User: How does a nanobody grip a helical surface where tyrosine and leucine side chains lie among charged and polar ones? The target is a bacteriocin immunity protein from Companilactobacillus.

Target sequence: MKLNDNSEAKKVLSELYTDMNNAENVDTDGYCKELILSTYNLLDENYSLTHLFGKLKEDKKVLKALDGMGSGEDYMQKIDWMSHNPGFTVE

Starting nanobody: QVQLVESGGGLVQPRGSLRLSCAASGFISSIILISWYRQAPGKEREMVSTIWFDIDSINYSDSVKGRFTISRDNAKNTVYLHMNSLKPEDTAVYYCNAYTKNGNPWGQGTQVTVSS

Model: It has to cover the nonpolar patches while giving buried polar groups partners in place of water. All structures and binding outcomes here are computed, with no measured affinities behind them. Numbering runs sequentially along each chain rather than following an antibody scheme, and every mutation is in the binder.

User: Give a verdict on I32K with W52I: tighter, looser, or the same binding?

Model: Looser, by prediction. In the starting design, I32 in CDR1 rests on target Y40, while W52 in CDR2 spans target S14, Y17, L37 and Y40. The mutant has no reliable placement, so the cause could be the added charge, the lost ring or both. The starting design remains the current lead.

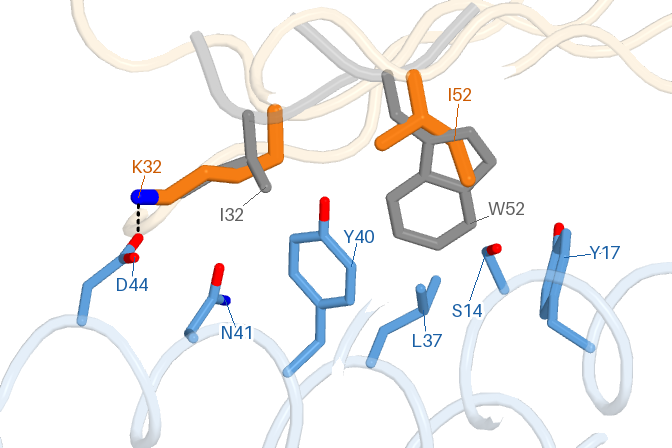
W52I and I32K near target Y17, L37 and Y40, with old side chains gray, new ones orange and target residues blue. Each close-up shows one of several predicted models, with close polar atoms joined by dashes; the text goes by what most predictions agree on, which may be fewer bonds.

User: Tell me plainly whether combining I55V, S57I and Y99F helps or harms binding.

Model: It harms predicted binding, so none is kept. I55 lies against target K10 and Y40, S57 grazes target S14, and Y99 in CDR3 covers target L37. The new contacts are uncertain, and no single mutation can be blamed.

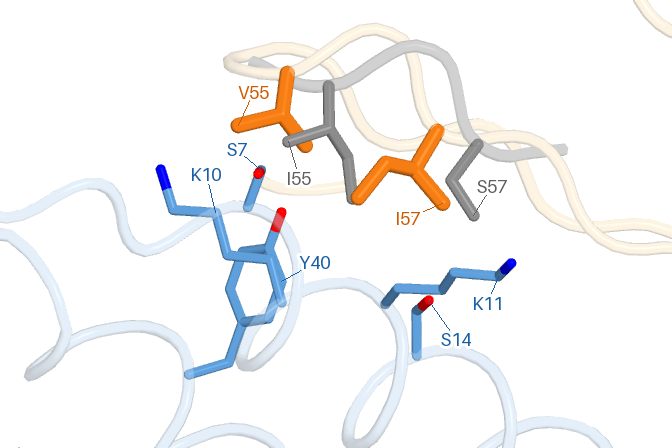
I55V and S57I near target K10, S14 and Y40.

User: Characterise the binding outcome of D54I with N59E.

Model: Impaired binding is predicted, and the current lead stands. D54 forms a salt bridge with target K10 and a hydrogen bond with target Y40, though it sits near the like charge of target D44. N59 hydrogen-bonds to target T18. Isoleucine cannot make the aspartate's polar contacts, which may matter, but two mutations and an uncertain pose leave the cause open.

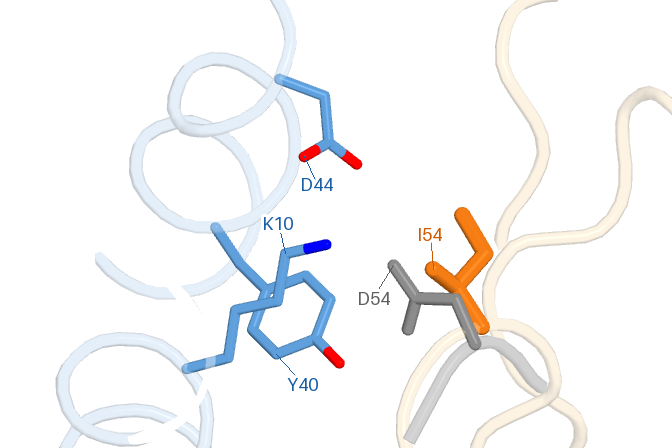
D54I laid onto the earlier pose, beside target K10, Y40 and D44.

User: Identify the impact of W52T, S57L and N102Y on binding strength.

Model: Predicted binding strength increases, making this mutant the current lead. T52 gives up the tryptophan's broad coverage but touches and hydrogen-bonds to target Y40. L57 reaches target K10 and Y40, where serine only brushed target S14. Position 102 makes no lasting contact before or after.

Nearby, N59 moves its hydrogen bonding from target T18 to S14, T50 meets target Y17, and I55 eases off target Y40. CDR2 may fit better overall, though no one mutation can take the credit.

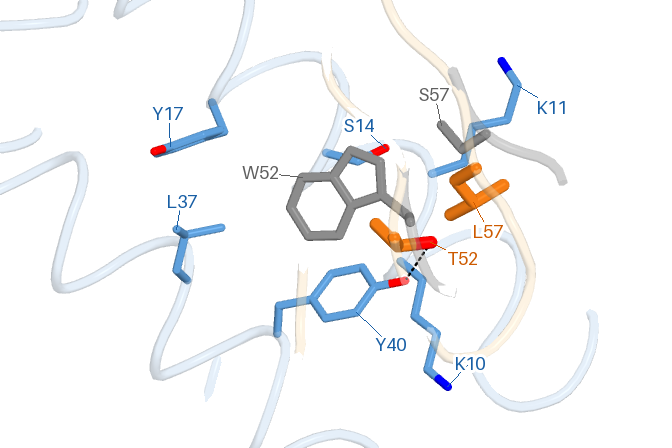
W52T and S57L near target K10, S14, Y17 and Y40.

User: Is binding tighter, looser or the same with Y99L?

Model: Far looser, as modelled, so Y99 stays. In the current lead it lies against target E34 and L37 and hydrogen-bonds to that glutamate. The mutant finds no dependable pose. Leucine lacks both the ring and the hydroxyl, and either loss could matter.

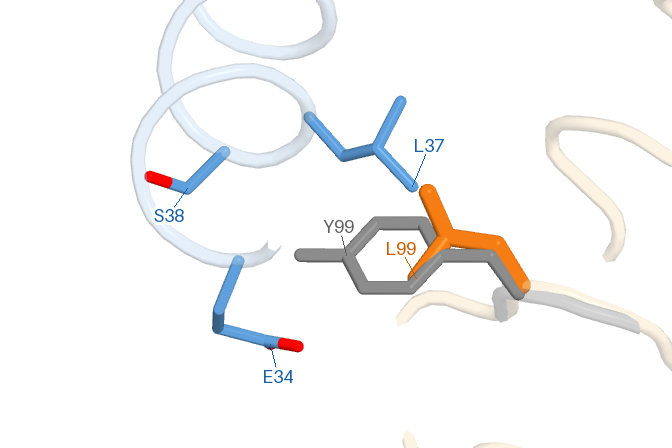
Y99L laid onto the earlier pose, beside target E34, L37 and S38.

User: Do I32V, T52K and Y99L together help or harm?

Model: They greatly harm predicted binding and are dropped. I32 touches target Y40 and N41, T52 bonds to target Y40, and Y99 covers target E34 and L37. Their replacements cannot be placed reliably. Since Y99L is so costly alone, this says little about the other two.

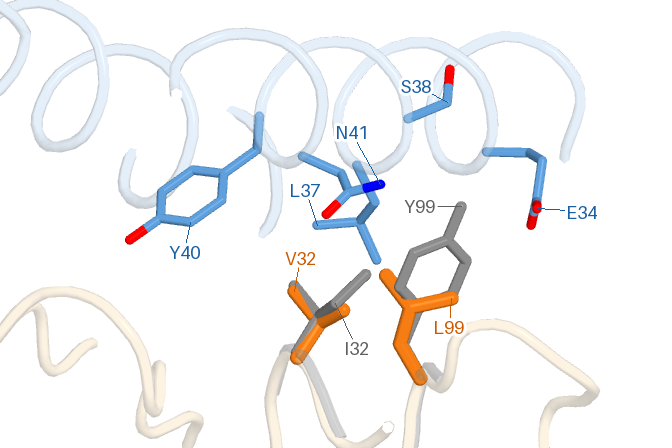
Y99L and I32V laid onto the earlier pose, near target E34, L37, Y40 and N41.

User: How would you characterise binding with L57I and N59T?

Model: Impaired, in the prediction, so neither is kept. L57 leans on target K10 and Y40. N59 hydrogen-bonds to the side chain and backbone of target S14 and touches target E15 and T18. Both replacements branch close to the backbone and may reach these partners poorly, but the mutant's pose is too uncertain to tell.

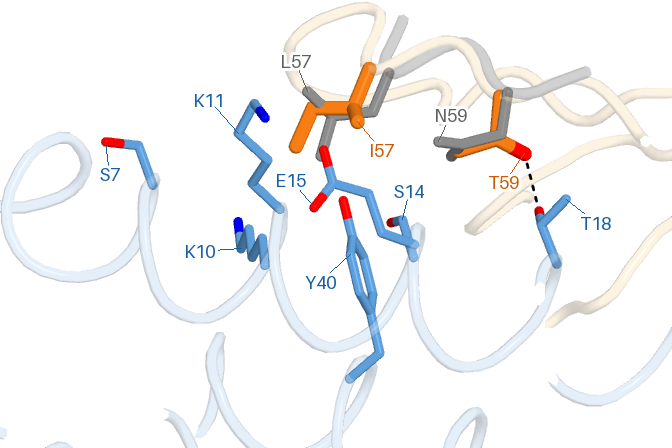
N59T and L57I near target K10, S14, T18 and Y40.

User: What impact does I55R have on binding strength?

Model: Computed binding strength decreases sharply, and I55 stays. It only skims target K10 and Y40, so its contacts hardly explain so large a loss. The mutant has no settled pose, though a long, positive side chain near target K10 is a plausible liability.

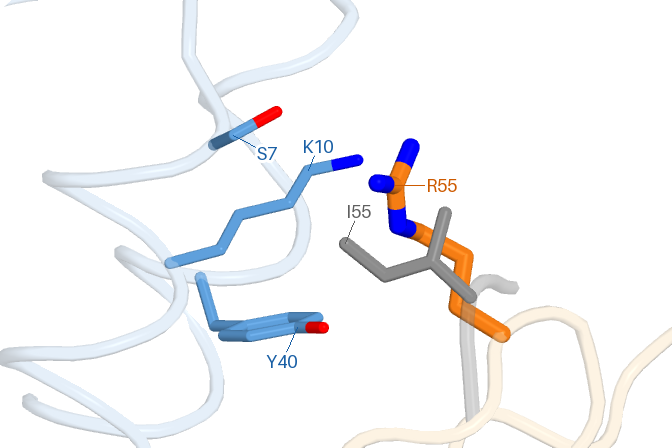
I55R laid onto the earlier pose, near target S7, K10 and Y40.

User: Your verdict on I32T: tighter, looser or the same?

Model: Far tighter, by prediction, and this becomes the current lead. T32 keeps the isoleucine's contacts with target Y40 and N41 and adds a hydrogen bond to that asparagine, although T50 loses its packing against target Y17. Threonine probably suits the spot because it keeps a branched shape while offering the amide a hydroxyl partner.

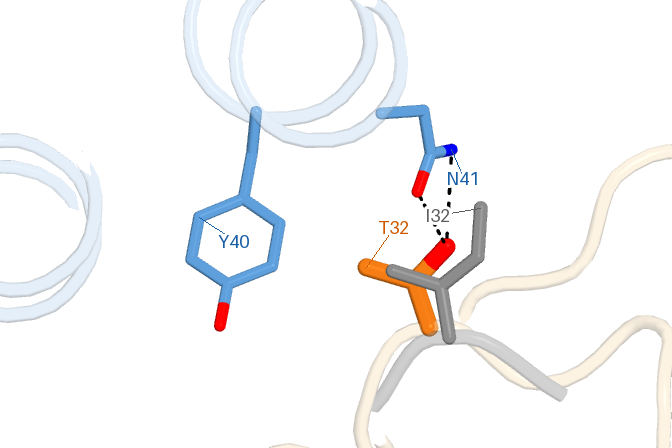
I32T beside target Y40 and N41.

User: Plainly, does T50Q help or harm?

Model: It severely harms modelled binding, so the current lead is unchanged. T50 hydrogen-bonds to target T18, while the mutant has no trustworthy placement. Glutamine can form hydrogen bonds too, but may be too long for this space.

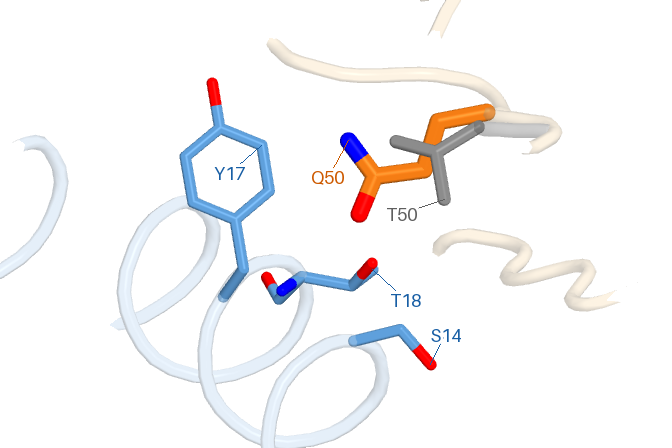
T50Q laid onto the earlier pose, near target S14, Y17 and T18.

User: Characterise the outcome of L57Y.

Model: Strongly impaired binding is predicted, so L57 stays. Leucine contacts target K10, S14 and Y40. Tyrosine instead lies against target K11 and E15, hydrogen-bonding to the latter, and binder M47 gains a backbone hydrogen bond with target N22. However, T32 stops packing against target N41, and T52 loses its bond to target Y40. The larger ring seems to gain its contacts at the expense of more valuable ones.

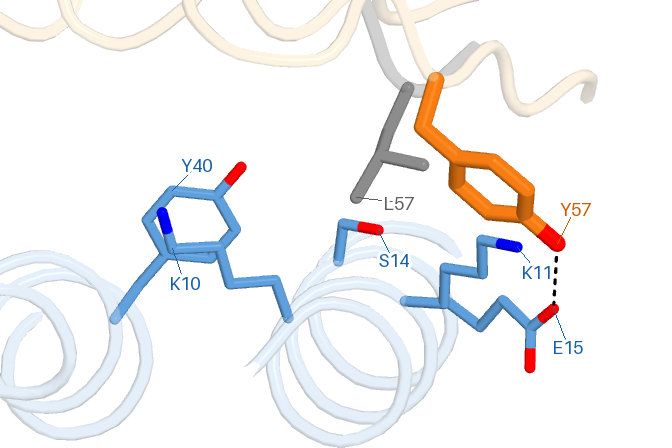
L57Y among target K10, K11, S14, E15 and Y40.

User: Identify the effect of D56G with I58Q on binding strength.

Model: Binding strength is expected to increase, and both join the current lead. Neither position touches the target consistently, before or after. Binder Y37 even loses a hydrogen bond to target N21, and L57 leaves target S14 and Y40. The contacts do not explain this gain.

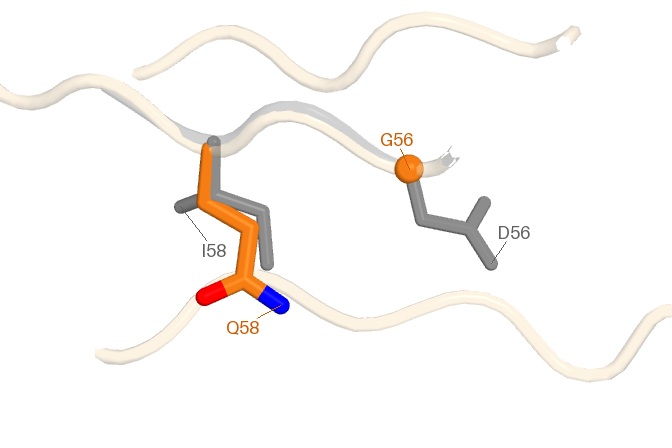
D56G and I58Q, with no target residue close enough to draw.

User: Tighter, looser or the same for T50N with Y99F?

Model: Tighter, as computed, so this mutant becomes the current lead. N50 keeps the hydrogen bond to target T18 but lacks the contact with target Y17 that T50 makes in the preceding lead. F99 still covers target E34 and L37, without the tyrosine's hydrogen bond. Elsewhere, Y37 regains its bond to target N21 and N59 leaves target E15. The hydroxyl at 99 appears dispensable here, though the gain belongs to the pair.

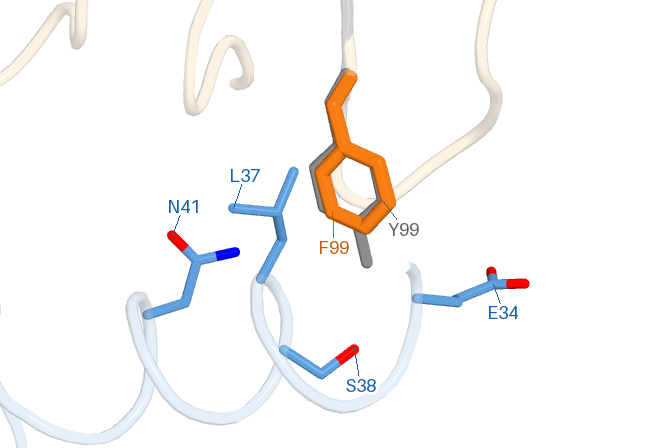
Y99F near target E34, L37, S38 and N41.

User: Does T32I with F99Y help or harm binding?

Model: It harms predicted binding, and neither is kept. Y99 restores the hydrogen bond to target E34. I32 still touches target Y40 and N41 but loses the bond to the latter, and binder L33 comes off target L37. Given the result for I32T alone, position 32 is the likelier cause.

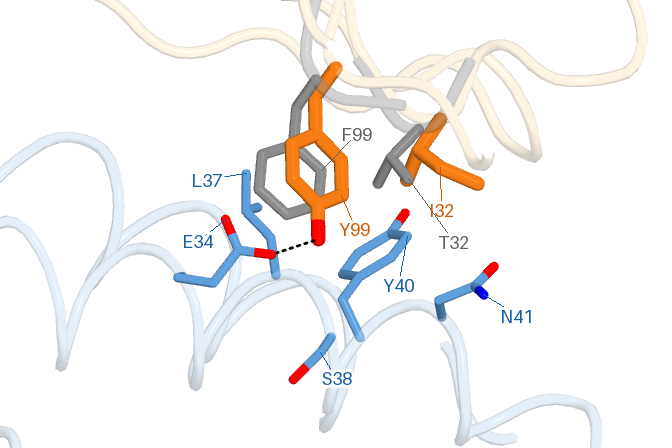
F99Y and T32I near target E34, L37, Y40 and N41.

User: Characterise binding after F99L.

Model: Greatly impaired, in the model, so F99 stays. Phenylalanine covers target E34 and L37, whereas leucine touches target Y17 and L37 and leaves the glutamate. Together with Y99L, this suggests the site needs a flat aromatic ring, and that being nonpolar is not enough.

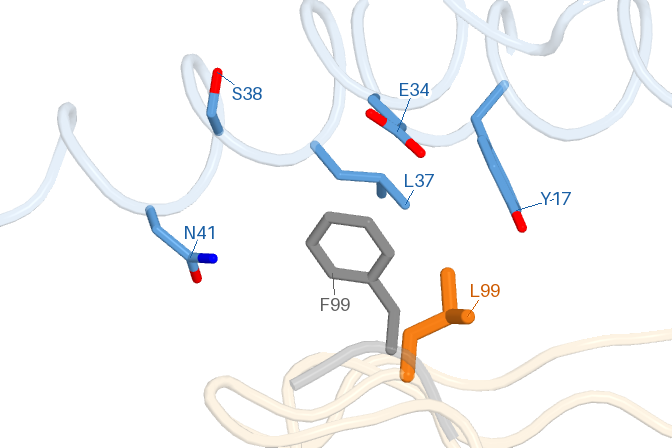
F99L near target Y17, E34 and L37.

User: What does T32G do to binding strength?

Model: Predicted binding strength falls steeply, and T32 is retained. Threonine sits against target Y40 and N41 and hydrogen-bonds to the latter, while the mutant cannot be positioned with confidence. Removing the side chain presumably forfeits those contacts and may also loosen CDR1.

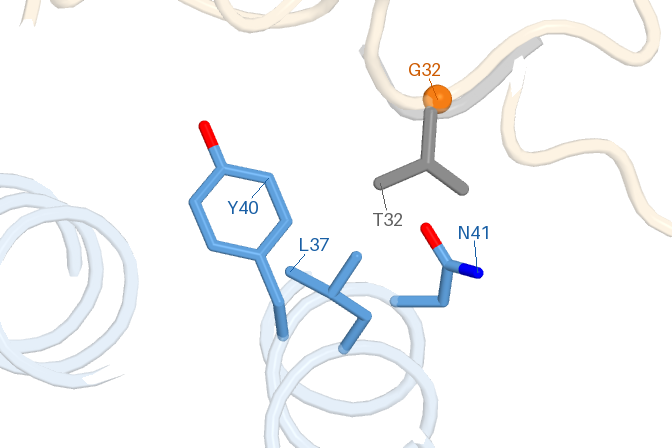
T32G laid onto the earlier pose, near target L37, Y40 and N41.

User: Which design comes out best, and what does this target want from a binder?

Model: The best carries I32T, T50N, W52T, D56G, S57L, I58Q, Y99F and N102Y, and is predicted to bind far better than the start.

Final nanobody: QVQLVESGGGLVQPRGSLRLSCAASGFISSITLISWYRQAPGKEREMVSNITFDIGLQNYSDSVKGRFTISRDNAKNTVYLHMNSLKPEDTAVYYCNAFTKYGNPWGQGTQVTVSS

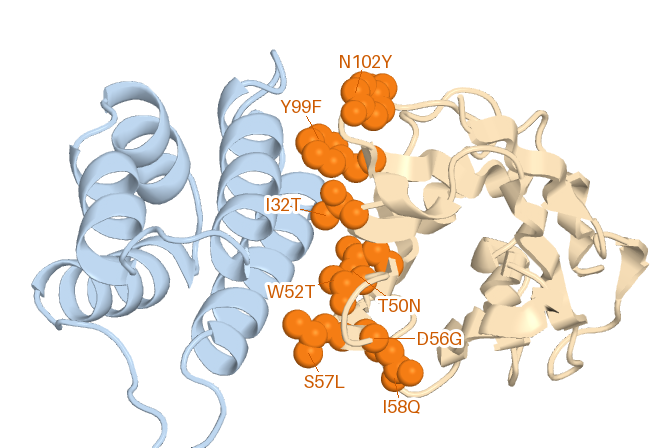
The whole final complex, with the target pale blue, the binder pale orange and side chains that differ from the start as orange spheres.

The predictions favor compact polar side chains around target Y40 and N41. Threonine at binder position 32 has the clearest support, supplying both packing and a hydrogen bond. T52 and D54 also bond to target Y40, and D54 pairs with target K10. Over target E34 and L37, they favor an aromatic ring at binder position 99.

Beside target K10, the favored design places aliphatic side chains at 55 and 57. Its N50, N59 and framework Y37 hydrogen-bond to target T18, S14 and N21 respectively, while its L33 and M47 cover target Y17. These choices are less certain individually, since several arrive in combination and binder positions 33, 37 and 47 are never varied.

The predictions argue against glycine at 32, glutamine at 50, arginine at 55, tyrosine at 57 and leucine at 99. They favor adding a hydrogen bond where the side chain fits and the contacts with target Y40 and N41 stay intact.